Researcher: An arginine on one helix of our target, a TrfB-related DNA-binding protein from an unclassified Ideonella, meets both chains of an antibody Fv.

The target is: MKMTEAQFDCIAELIRSKDPARQGARLVLLHDVPNAEAARSVGVTPQSVHRATKRFVEVHERLRRLYK

The starting Fv is: VH: EVKLEESGGGLVQPGGSMKLSCVASGFTDTYYAMNWVRQSPEKGLEWVAEINDALNPPVTYYAESVKGRFTISSDKSKRSVYLQMNNLRAEDTGIYFCSLRIKGHEYWGQGTLVTVSS VL: QAVVTQESALTTSPGETVTLTCRSSTGAITEGDDANWVQEKPDHLFTGLIGGTSKRTPGVPARFSGSLIGDKAALTITGAQTDDEAIYFCALLYRLDYVFGGGTKLTVL

Structure prediction before any mutation:
């Protein structure tokens, strides 16, 4: 599921997401970079990026349900 | 259509140096990685180096077999990647391919032959 | 050093479904990992097929699909064609290294 850059930045502030995991999640969610490649690029484990992307997607889906 | 074209291969003596070039076109993406991969009868397909200059600073990676001898670099404005190969050895002989990875998808050139022999 | 292992050769027939597998020496290939598939045809013509384990590269026929099966990555060709006769490489992305398997020679008779 593709979120916009503005949505990503808003969610990042709300959940207080921080680099390097935030940058990994940005690569996956905004640029369609595969998870392991994103993790390698920002210097963290694939699990760290996977956890971060799940947090973003969960919040994104909750907000979408609220505003529908 | 994504296109890649390698150049710079040839014959070189052991201990010598050579620089490979690759130009990529046919895409508009701003986040991508450029790679060098080589193929030889002895070792099959072997990844050599990668550069991602969409990051600041750019990030590079090298196979252990080439660290300290090879340097990957890029010119983003020309969508070009280079491989400076120093202190070449016979085992560096092979066909060198440039490849482009965008969103996990790989696009390959036709390769340039490097022969390291006396 | 991580090793990527593939079947050395497989034979299939036109219209059949065939599955090629890719195994990592470091453990199971899981959803957070990246397994890529590349096809080689004569003369050294390489075409990327699958990126990120399951994402078909634009322009690649729909009969090619990537997945995880058990601890391995898999490339499945549903309805093999005679021009699918080629060598298929799996590549895995580790922390610092990108590692190719030895390739699977697929024969279509």
């Amino acid at each position: 599921m593709k979120m916009t850059e503005a949505q990503f930045d808003c969610i990042a502030e709300l959940i207080r997401s921080k680099d390097p995991a935030r940058q990994g999640a940005r690569l996956v969610l905004l640029h369609d970079v595969p998870n392991a490649e994103a993790a390698r690029s920002v210097g963290v484990t694939p699990q760290s990026v996977h956890r971060a992307t799940k947090r973003f997607v969960e919040v994104h889906e909750r907000l979408r349900r609220l505003y529908k | 259509e994504v296109k890649l074209e390698e150049s710079g291969g040839g014959l070189v003596q052991p201990g010598g140096s050579m620089k490979l070039s690759c130009v990529a076109s046919g895409f508009t993406d701003t986040y991508y990685a450029m790679n060098w991969v080589r193929q030889s009868p002895e070792k099959g397909l072997e990844w050599v180096a990668e550069i991602n200059d969409a990051l600041n600073p750019p990030v590079t990676y090298y196979a252990e077999s080439v660290k300290g001898r090879f340097t990957i670099s890029s010119d983003k404005s020309k969508r070009s990647v280079y491989l400076q190969m120093n202190n070449l050895r016979a085992e560096d002989t092979g066909i060198y391919f440039c490849s482009l990875r965008i969103k996990g998808h790989e696009y390959w050139g036709q390769g340039t032959l490097v022969t390291v022999s006396s | 050093q991580a090793v990527v292992t593939q079947e050395s050769a497989l034979t299939t027939s036109p219209g059949e479904t065939v599955t090629l597998t890719c195994r990592s020496s470091t453990g199971a290939i899981t959803e957070g990992d990246d397994a890529n598939w590349v096809q080689e045809k004569p003369d050294h013509l390489f075409t990327g097929l699958i990126g990120g384990t399951s994402k078909r590269t634009p322009g690649v026929p729909a009969r090619f699909s990537g997945s995880l099966i058990g601890d391995k990555a898999a490339l499945t060709i549903t309805g093999a064609q005679t021009d699918d006769e080629a060598i298929y490489f799996c590549a895995l992305l580790y922390r610092l290294d990108y590692v190719f398997g030895g390739g699977t020679k697929l024969t279509v008779l």

Numbering is sequential along each chain. H: and L: mark the binder's heavy and light chains, and target residues have no prefix. What surrounds that arginine?

Modeller: Arg40 forms a salt bridge with H:Glu50, while nearby Glu37 pairs with H:Arg101. All these structures and binding outcomes are computed, not measured.

Researcher: In CDR-L1, L:Asp34 rests against Pro34 and Ala36 and hydrogen-bonds to the backbone of Ala36 and Glu37. L:Asp97 in CDR-L3 grazes Arg40. Judge L:D34W + L:D97Y: does predicted binding drop?

Modeller: Yes, it drops sharply. The tryptophan keeps only Pro34, and the tyrosine finds no stable partner. Losing the aspartate's hydrogen bonds is a plausible cause, though either replacement could contribute.

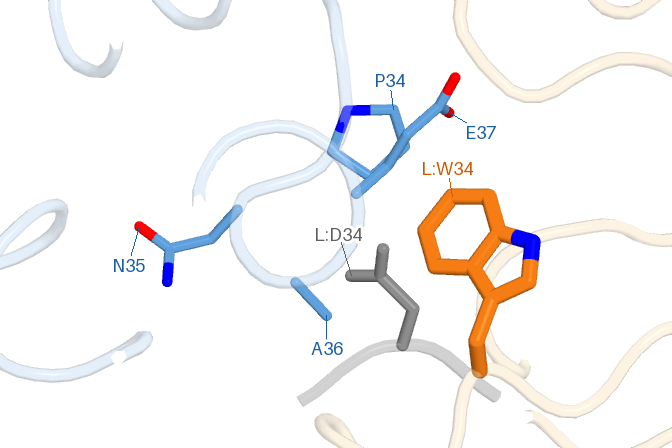
L:D34W beside Pro34, Asn35, Ala36 and Glu37, with the old side chain gray, the new one orange and target residues blue. In every panel, a dashed line is a polar contact in that particular model; the text goes by what most predictions agree on, which may be fewer bonds.

Researcher: H:Glu50 in CDR-H2 pairs with Arg40 but lies near the similarly charged Glu37. Is H:E50Q predicted to bind more strongly or weakly than the running best?

Modeller: Neither, it is about on par, so the glutamate stays. Glutamine hydrogen-bonds to Arg40, and relief from repulsion may offset the lost salt bridge.

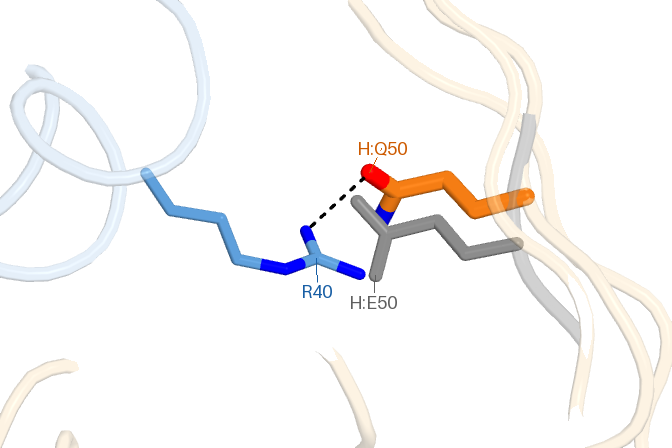
H:E50Q beside Arg40.

Researcher: L:Leu93 in CDR-L3 lies against Ala36, Glu37 and Arg40. How does L:L93E affect the computed favourability of binding?

Modeller: It goes down steeply. The mutant has no reliable placement on the target, so its contacts are unknown. A carboxylate here would probably sacrifice nonpolar packing and repel Glu37.

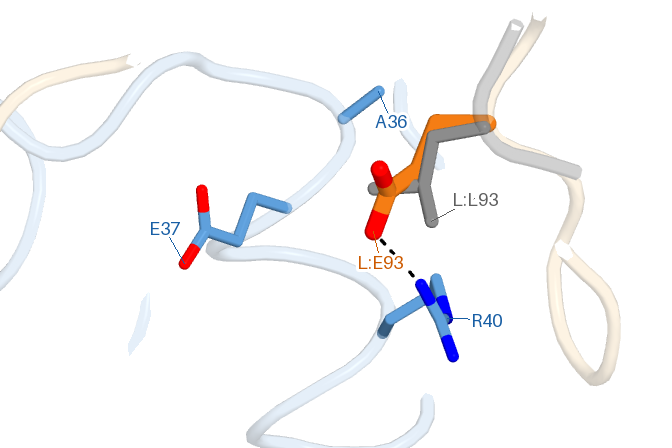
L:L93E with Ala36, Glu37 and Arg40.

Researcher: H:E50L + L:D34I removes both the Arg40 salt-bridge partner and the aspartate that bonds to the target backbone. Does it retain less predicted affinity than the running best?

Modeller: Yes, far less, and the complex is too uncertain to read. Neither hydrophobic side chain can supply those polar bonds, which may explain the loss, but their effects cannot be separated.

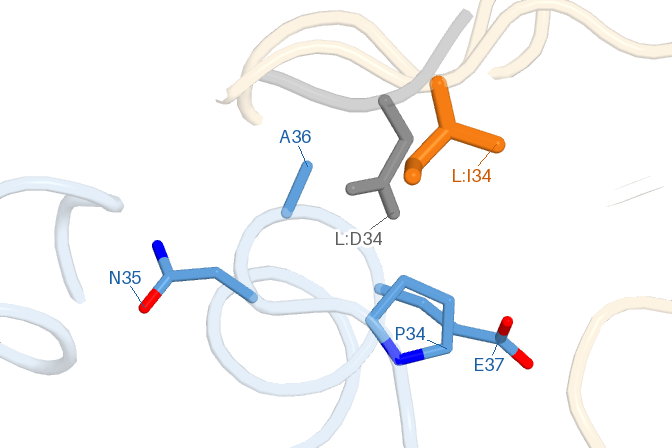
L:D34I with Pro34, Asn35, Ala36 and Glu37.

Researcher: Besides bonding to the backbone, L:Asp34 sits close to the negative charge of Glu37. Judge L:D34R alone: does modelled binding drop?

Modeller: Yes, it drops heavily, leaving no dependable binding geometry. Alongside the tryptophan and isoleucine mutants, this suggests that a short hydrogen-bond acceptor matters more here than opposite charge. Aspartate suits the exposed backbone NH groups at the start of a helix.

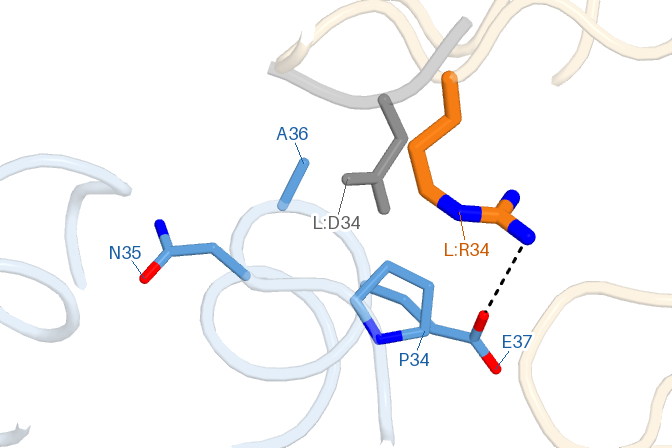
L:D34R with Pro34, Asn35, Ala36 and Glu37.

Researcher: H:Ala54 in CDR-H2 makes no lasting contact. Is H:A54L a stronger or weaker predicted binder than the running best?

Modeller: Stronger, and it becomes the running best. Leucine reaches Val33 and Glu37, probably covering surface that alanine is too short to bury. Elsewhere, H:Asn52 gains a hydrogen bond to Glu37 and L:Glu31 to His50, while bonds to Arg40 from H:Tyr61 and L:Arg95 disappear.

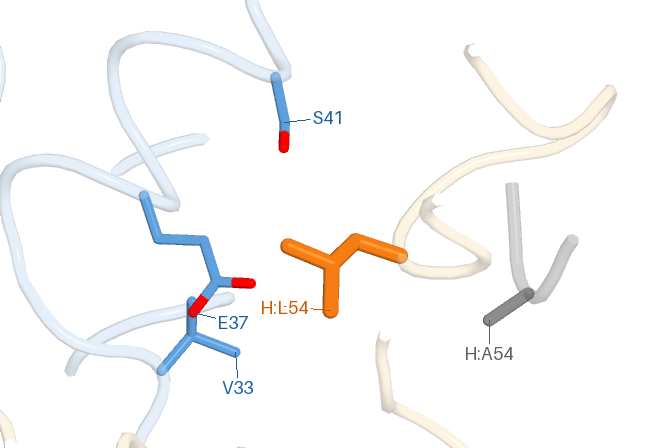
H:A54L near Val33, Glu37 and Ser41, with the old binder laid onto the new pose.

Researcher: H:Leu54 now touches Val33 and Glu37, and the backbone of L:Gly32 in CDR-L1 bonds to Asn35. What does H:L54W + L:G32W do to the computed favourability of binding?

Modeller: It is essentially unaffected, and neither replacement is kept. H:Trp54 shifts to Leu27 and Ser41, and L:Trp32 adds Pro46, Gln47 and His50. However, H:Leu55 loses Gln23 and Val42, so gains and losses may cancel.

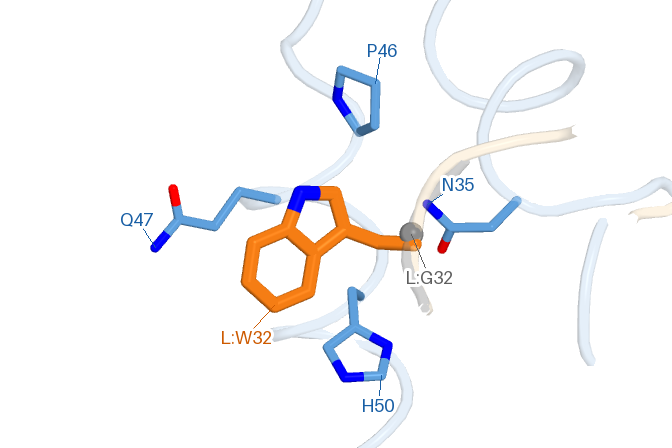
L:G32W with Asn35, Pro46, Gln47 and His50.

Researcher: H:Asn52 in CDR-H2 hydrogen-bonds to Glu37, and L:Arg95 in CDR-L3 only brushes Arg40. Does H:N52Y + L:R95W retain less predicted affinity?

Modeller: Yes, much less. Tyrosine keeps the bond and leans on Glu37, Arg40 and Ser41, while tryptophan spreads over Ala39 and Gly43 through Pro46. Yet H:Leu54 loses Val33 and Glu37, and H:Leu55 loses Ser41. The large rings may displace packing worth more than they add.

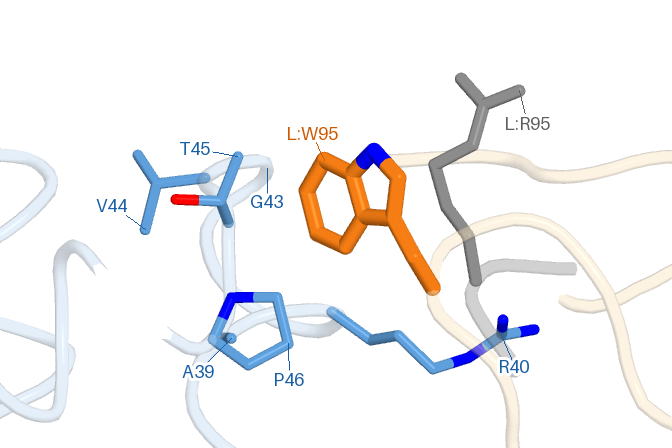
L:R95W with Ala39, Arg40, Gly43, Val44, Thr45 and Pro46.

Researcher: H:Lys103 in CDR-H3 lies against Asp32 and forms a salt bridge with it. Judge H:K103W: does predicted binding drop?

Modeller: Yes, it drops a long way, with no trustworthy pose to inspect. A rigid, uncharged ring is probably a poor substitute for a flexible cation beside this acidic loop residue.

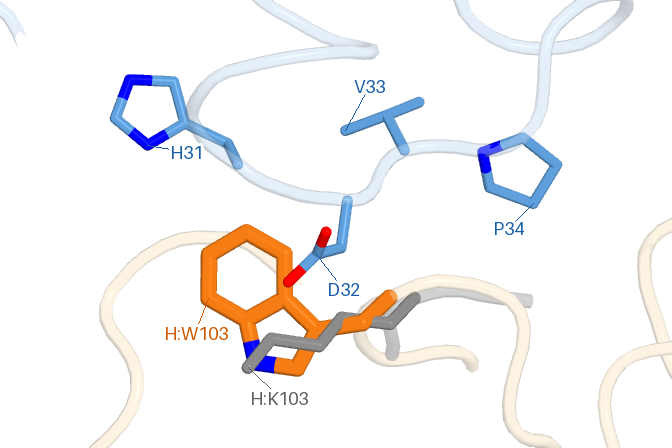
H:K103W near His31, Asp32, Val33 and Pro34, with the mutant laid onto the earlier design's pose.

Researcher: Return to H:Asn52 and its bond to Glu37. Is H:N52D expected to bind more strongly or weakly than the running best?

Modeller: More strongly, and it is carried forward with H:A54L. The aspartate itself only skims Ser41, so its contacts do not explain the gain. The benefit may be indirect: H:Arg101 settles against Glu37 and L:Leu96 engages Arg40, although the H:Lys103 salt bridge is lost.

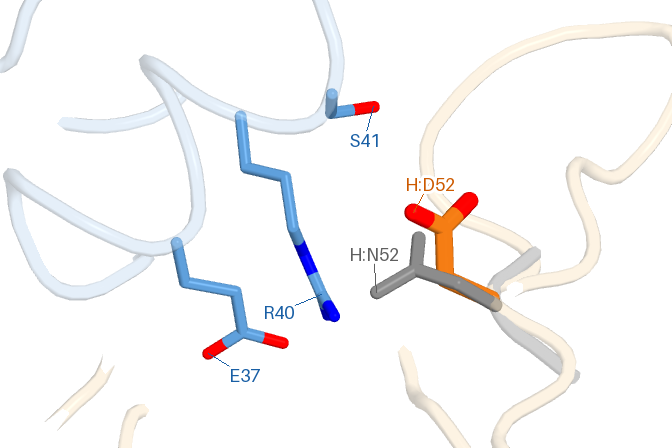
H:N52D with Glu37, Arg40 and Ser41.

Researcher: In CDR-L3, L:Leu93 now contacts Ala36 and Arg40, while L:Tyr98 hardly reaches Glu37 and Arg40. How does L:L93V + L:Y98W affect the modelled favourability of binding?

Modeller: It is about unchanged, so the running best stands. The shorter valine draws back from its partners as tryptophan meets Glu37. One may compensate for the other.

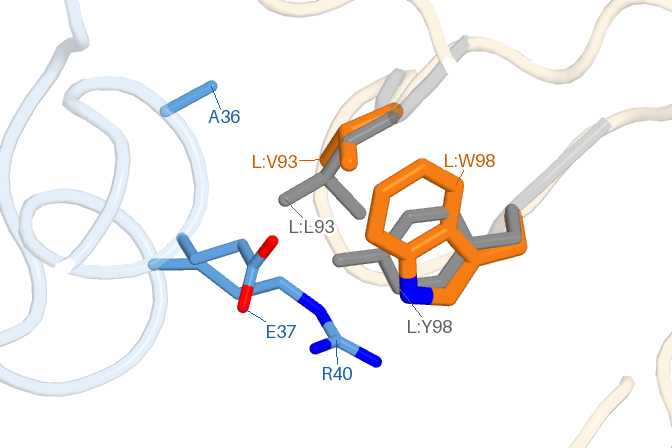
L:L93V + L:Y98W with Ala36, Glu37 and Arg40.

Researcher: H:Leu55 in CDR-H2 nestles against Gln23, Ser41 and Val42, and H:Gly104 in CDR-H3 grazes Asp32 and Pro34. Does H:L55N + H:G104I retain less predicted affinity?

Modeller: Yes, far less. Asparagine keeps only a faint contact with Ser41. Isoleucine reaches Pro34, but H:Tyr31 leaves Leu27 and L:Asp34 loses its bond to the Glu37 backbone. Both lost hydrophobic packing and crowding could contribute.

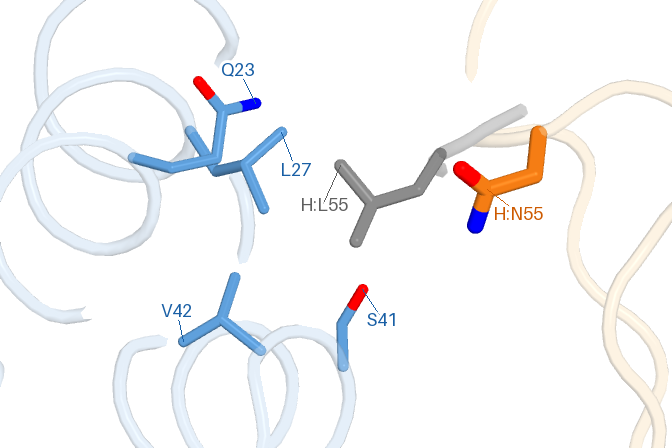
H:L55N with Gln23, Leu27, Ser41 and Val42.

Researcher: H:G104M changes only that glycine at the edge of Asp32 and Pro34. Does computed binding drop?

Modeller: Yes, it drops. Methionine rests on Pro34, the bond from L:Asp34 to the Glu37 backbone again disappears, and H:Leu55 loses Val42. Bulk here seems to disturb contacts elsewhere.

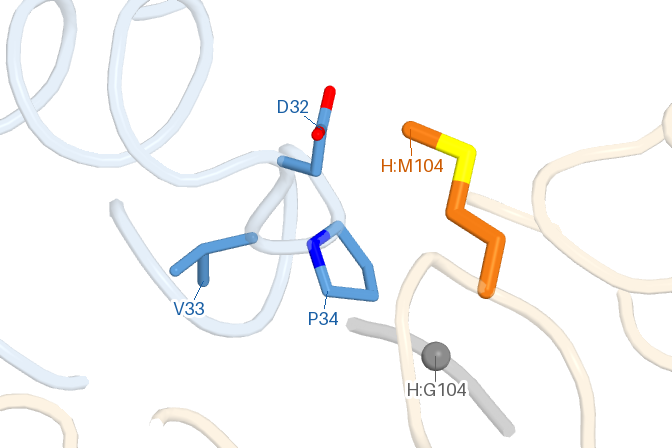
H:G104M with Asp32, Val33 and Pro34.

Researcher: The backbone of L:Gly32 bonds to Asn35 and Ala36, while L:Arg95 still just brushes Arg40. Is L:G32F + L:R95S a stronger or weaker predicted binder?

Modeller: Stronger, and both replacements join the running best. Phenylalanine trades those bonds for packing against Pro46, Gln47 and His50, while serine stays marginal. H:Leu54 also gains Leu27, and L:Tyr98 gains Arg40. The ring is a plausible contributor, but no mutant isolates it, and tryptophan reaches the same patch without a net gain when paired with H:L54W.

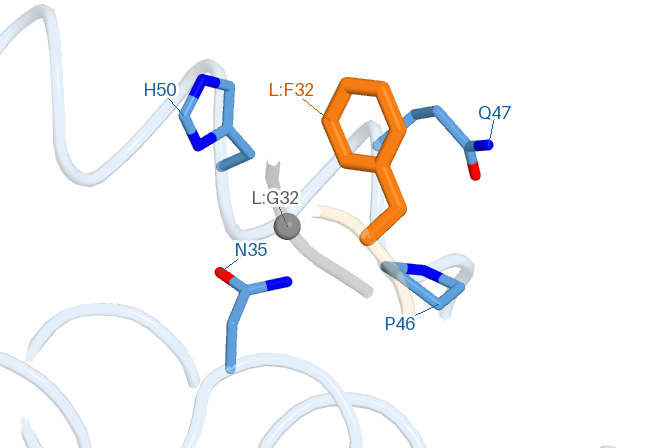
L:G32F with Asn35, Pro46, Gln47 and His50.

Researcher: H:Ile102 in CDR-H3 has no persistent target contact. How does H:I102V affect the predicted favourability of binding?

Modeller: It is practically unaffected, and isoleucine stays. Valine also makes no lasting contact, so the interface presumably does not miss the extra carbon.

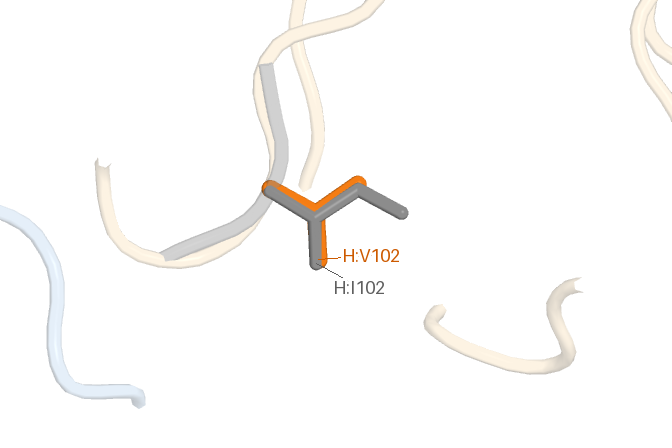
H:I102V, with no target residue near enough to draw.

Researcher: L:Lys55 in CDR-L2 hydrogen-bonds to the Asp32 backbone. Does L:K55Y retain less modelled affinity than the running best?

Modeller: No, it retains about the same, and lysine stays. Tyrosine exchanges that bond for contact with Pro34, and H:Lys103 regains its salt bridge to Asp32, apparently an even trade.

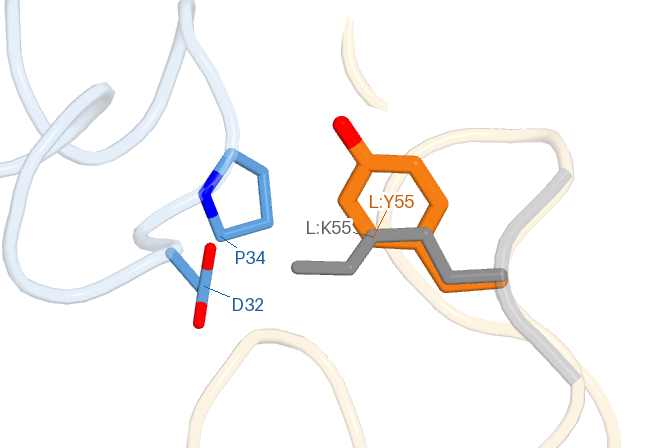
L:K55Y with Asp32 and Pro34.

Researcher: Which design comes out best overall?

Modeller: The one carrying H:A54L + H:N52D + L:G32F + L:R95S. It is predicted to bind far better than the start, and its interface is modelled with confidence.

Its sequence is: VH: EVKLEESGGGLVQPGGSMKLSCVASGFTDTYYAMNWVRQSPEKGLEWVAEIDDLLNPPVTYYAESVKGRFTISSDKSKRSVYLQMNNLRAEDTGIYFCSLRIKGHEYWGQGTLVTVSS VL: QAVVTQESALTTSPGETVTLTCRSSTGAITEFDDANWVQEKPDHLFTGLIGGTSKRTPGVPARFSGSLIGDKAALTITGAQTDDEAIYFCALLYSLDYVFGGGTKLTVL

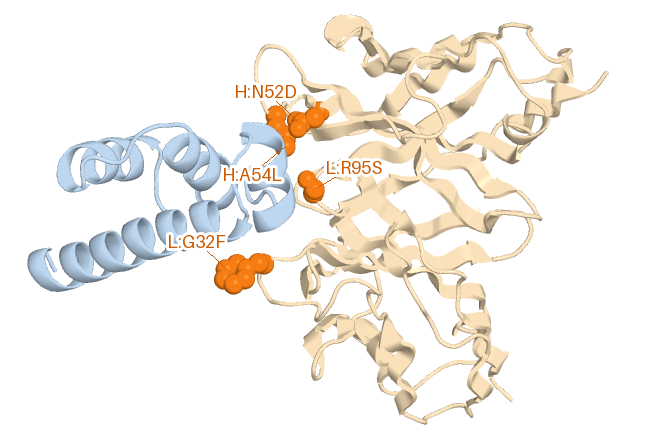
The whole final complex, with the target pale blue, the binder pale orange and side chains that differ from the start as orange spheres.

Researcher: What does this target want from a binder?

Modeller: The predictions favour a polar centre flanked by hydrophobic packing. At the centre, H:Arg101 pairs with Glu37 and H:Glu50 with Arg40, though glutamine serves about as well as that glutamate. H:Tyr61, L:Leu93 and L:Tyr98 surround Arg40. Aspartate is preferred both at L:34, beside Ala36, and at H:52, where it ends up hydrogen-bonded to Ser41.

On the flanks, they favour leucines at H:54 and H:55, which together with H:Tyr31 cover the surface around Leu27, Val33 and Val42. They also favour lysine at H:103 beside Asp32, and phenylalanine at L:32 against Pro46, Gln47 and His50, at least with serine at L:95.

They argue against bulky or positive replacements for L:Asp34, an acid at L:93, tryptophan at H:103, large side chains in place of H:Gly104, and big rings at H:52 and L:95 together. Added bulk looks worthwhile only where it gains more than it displaces.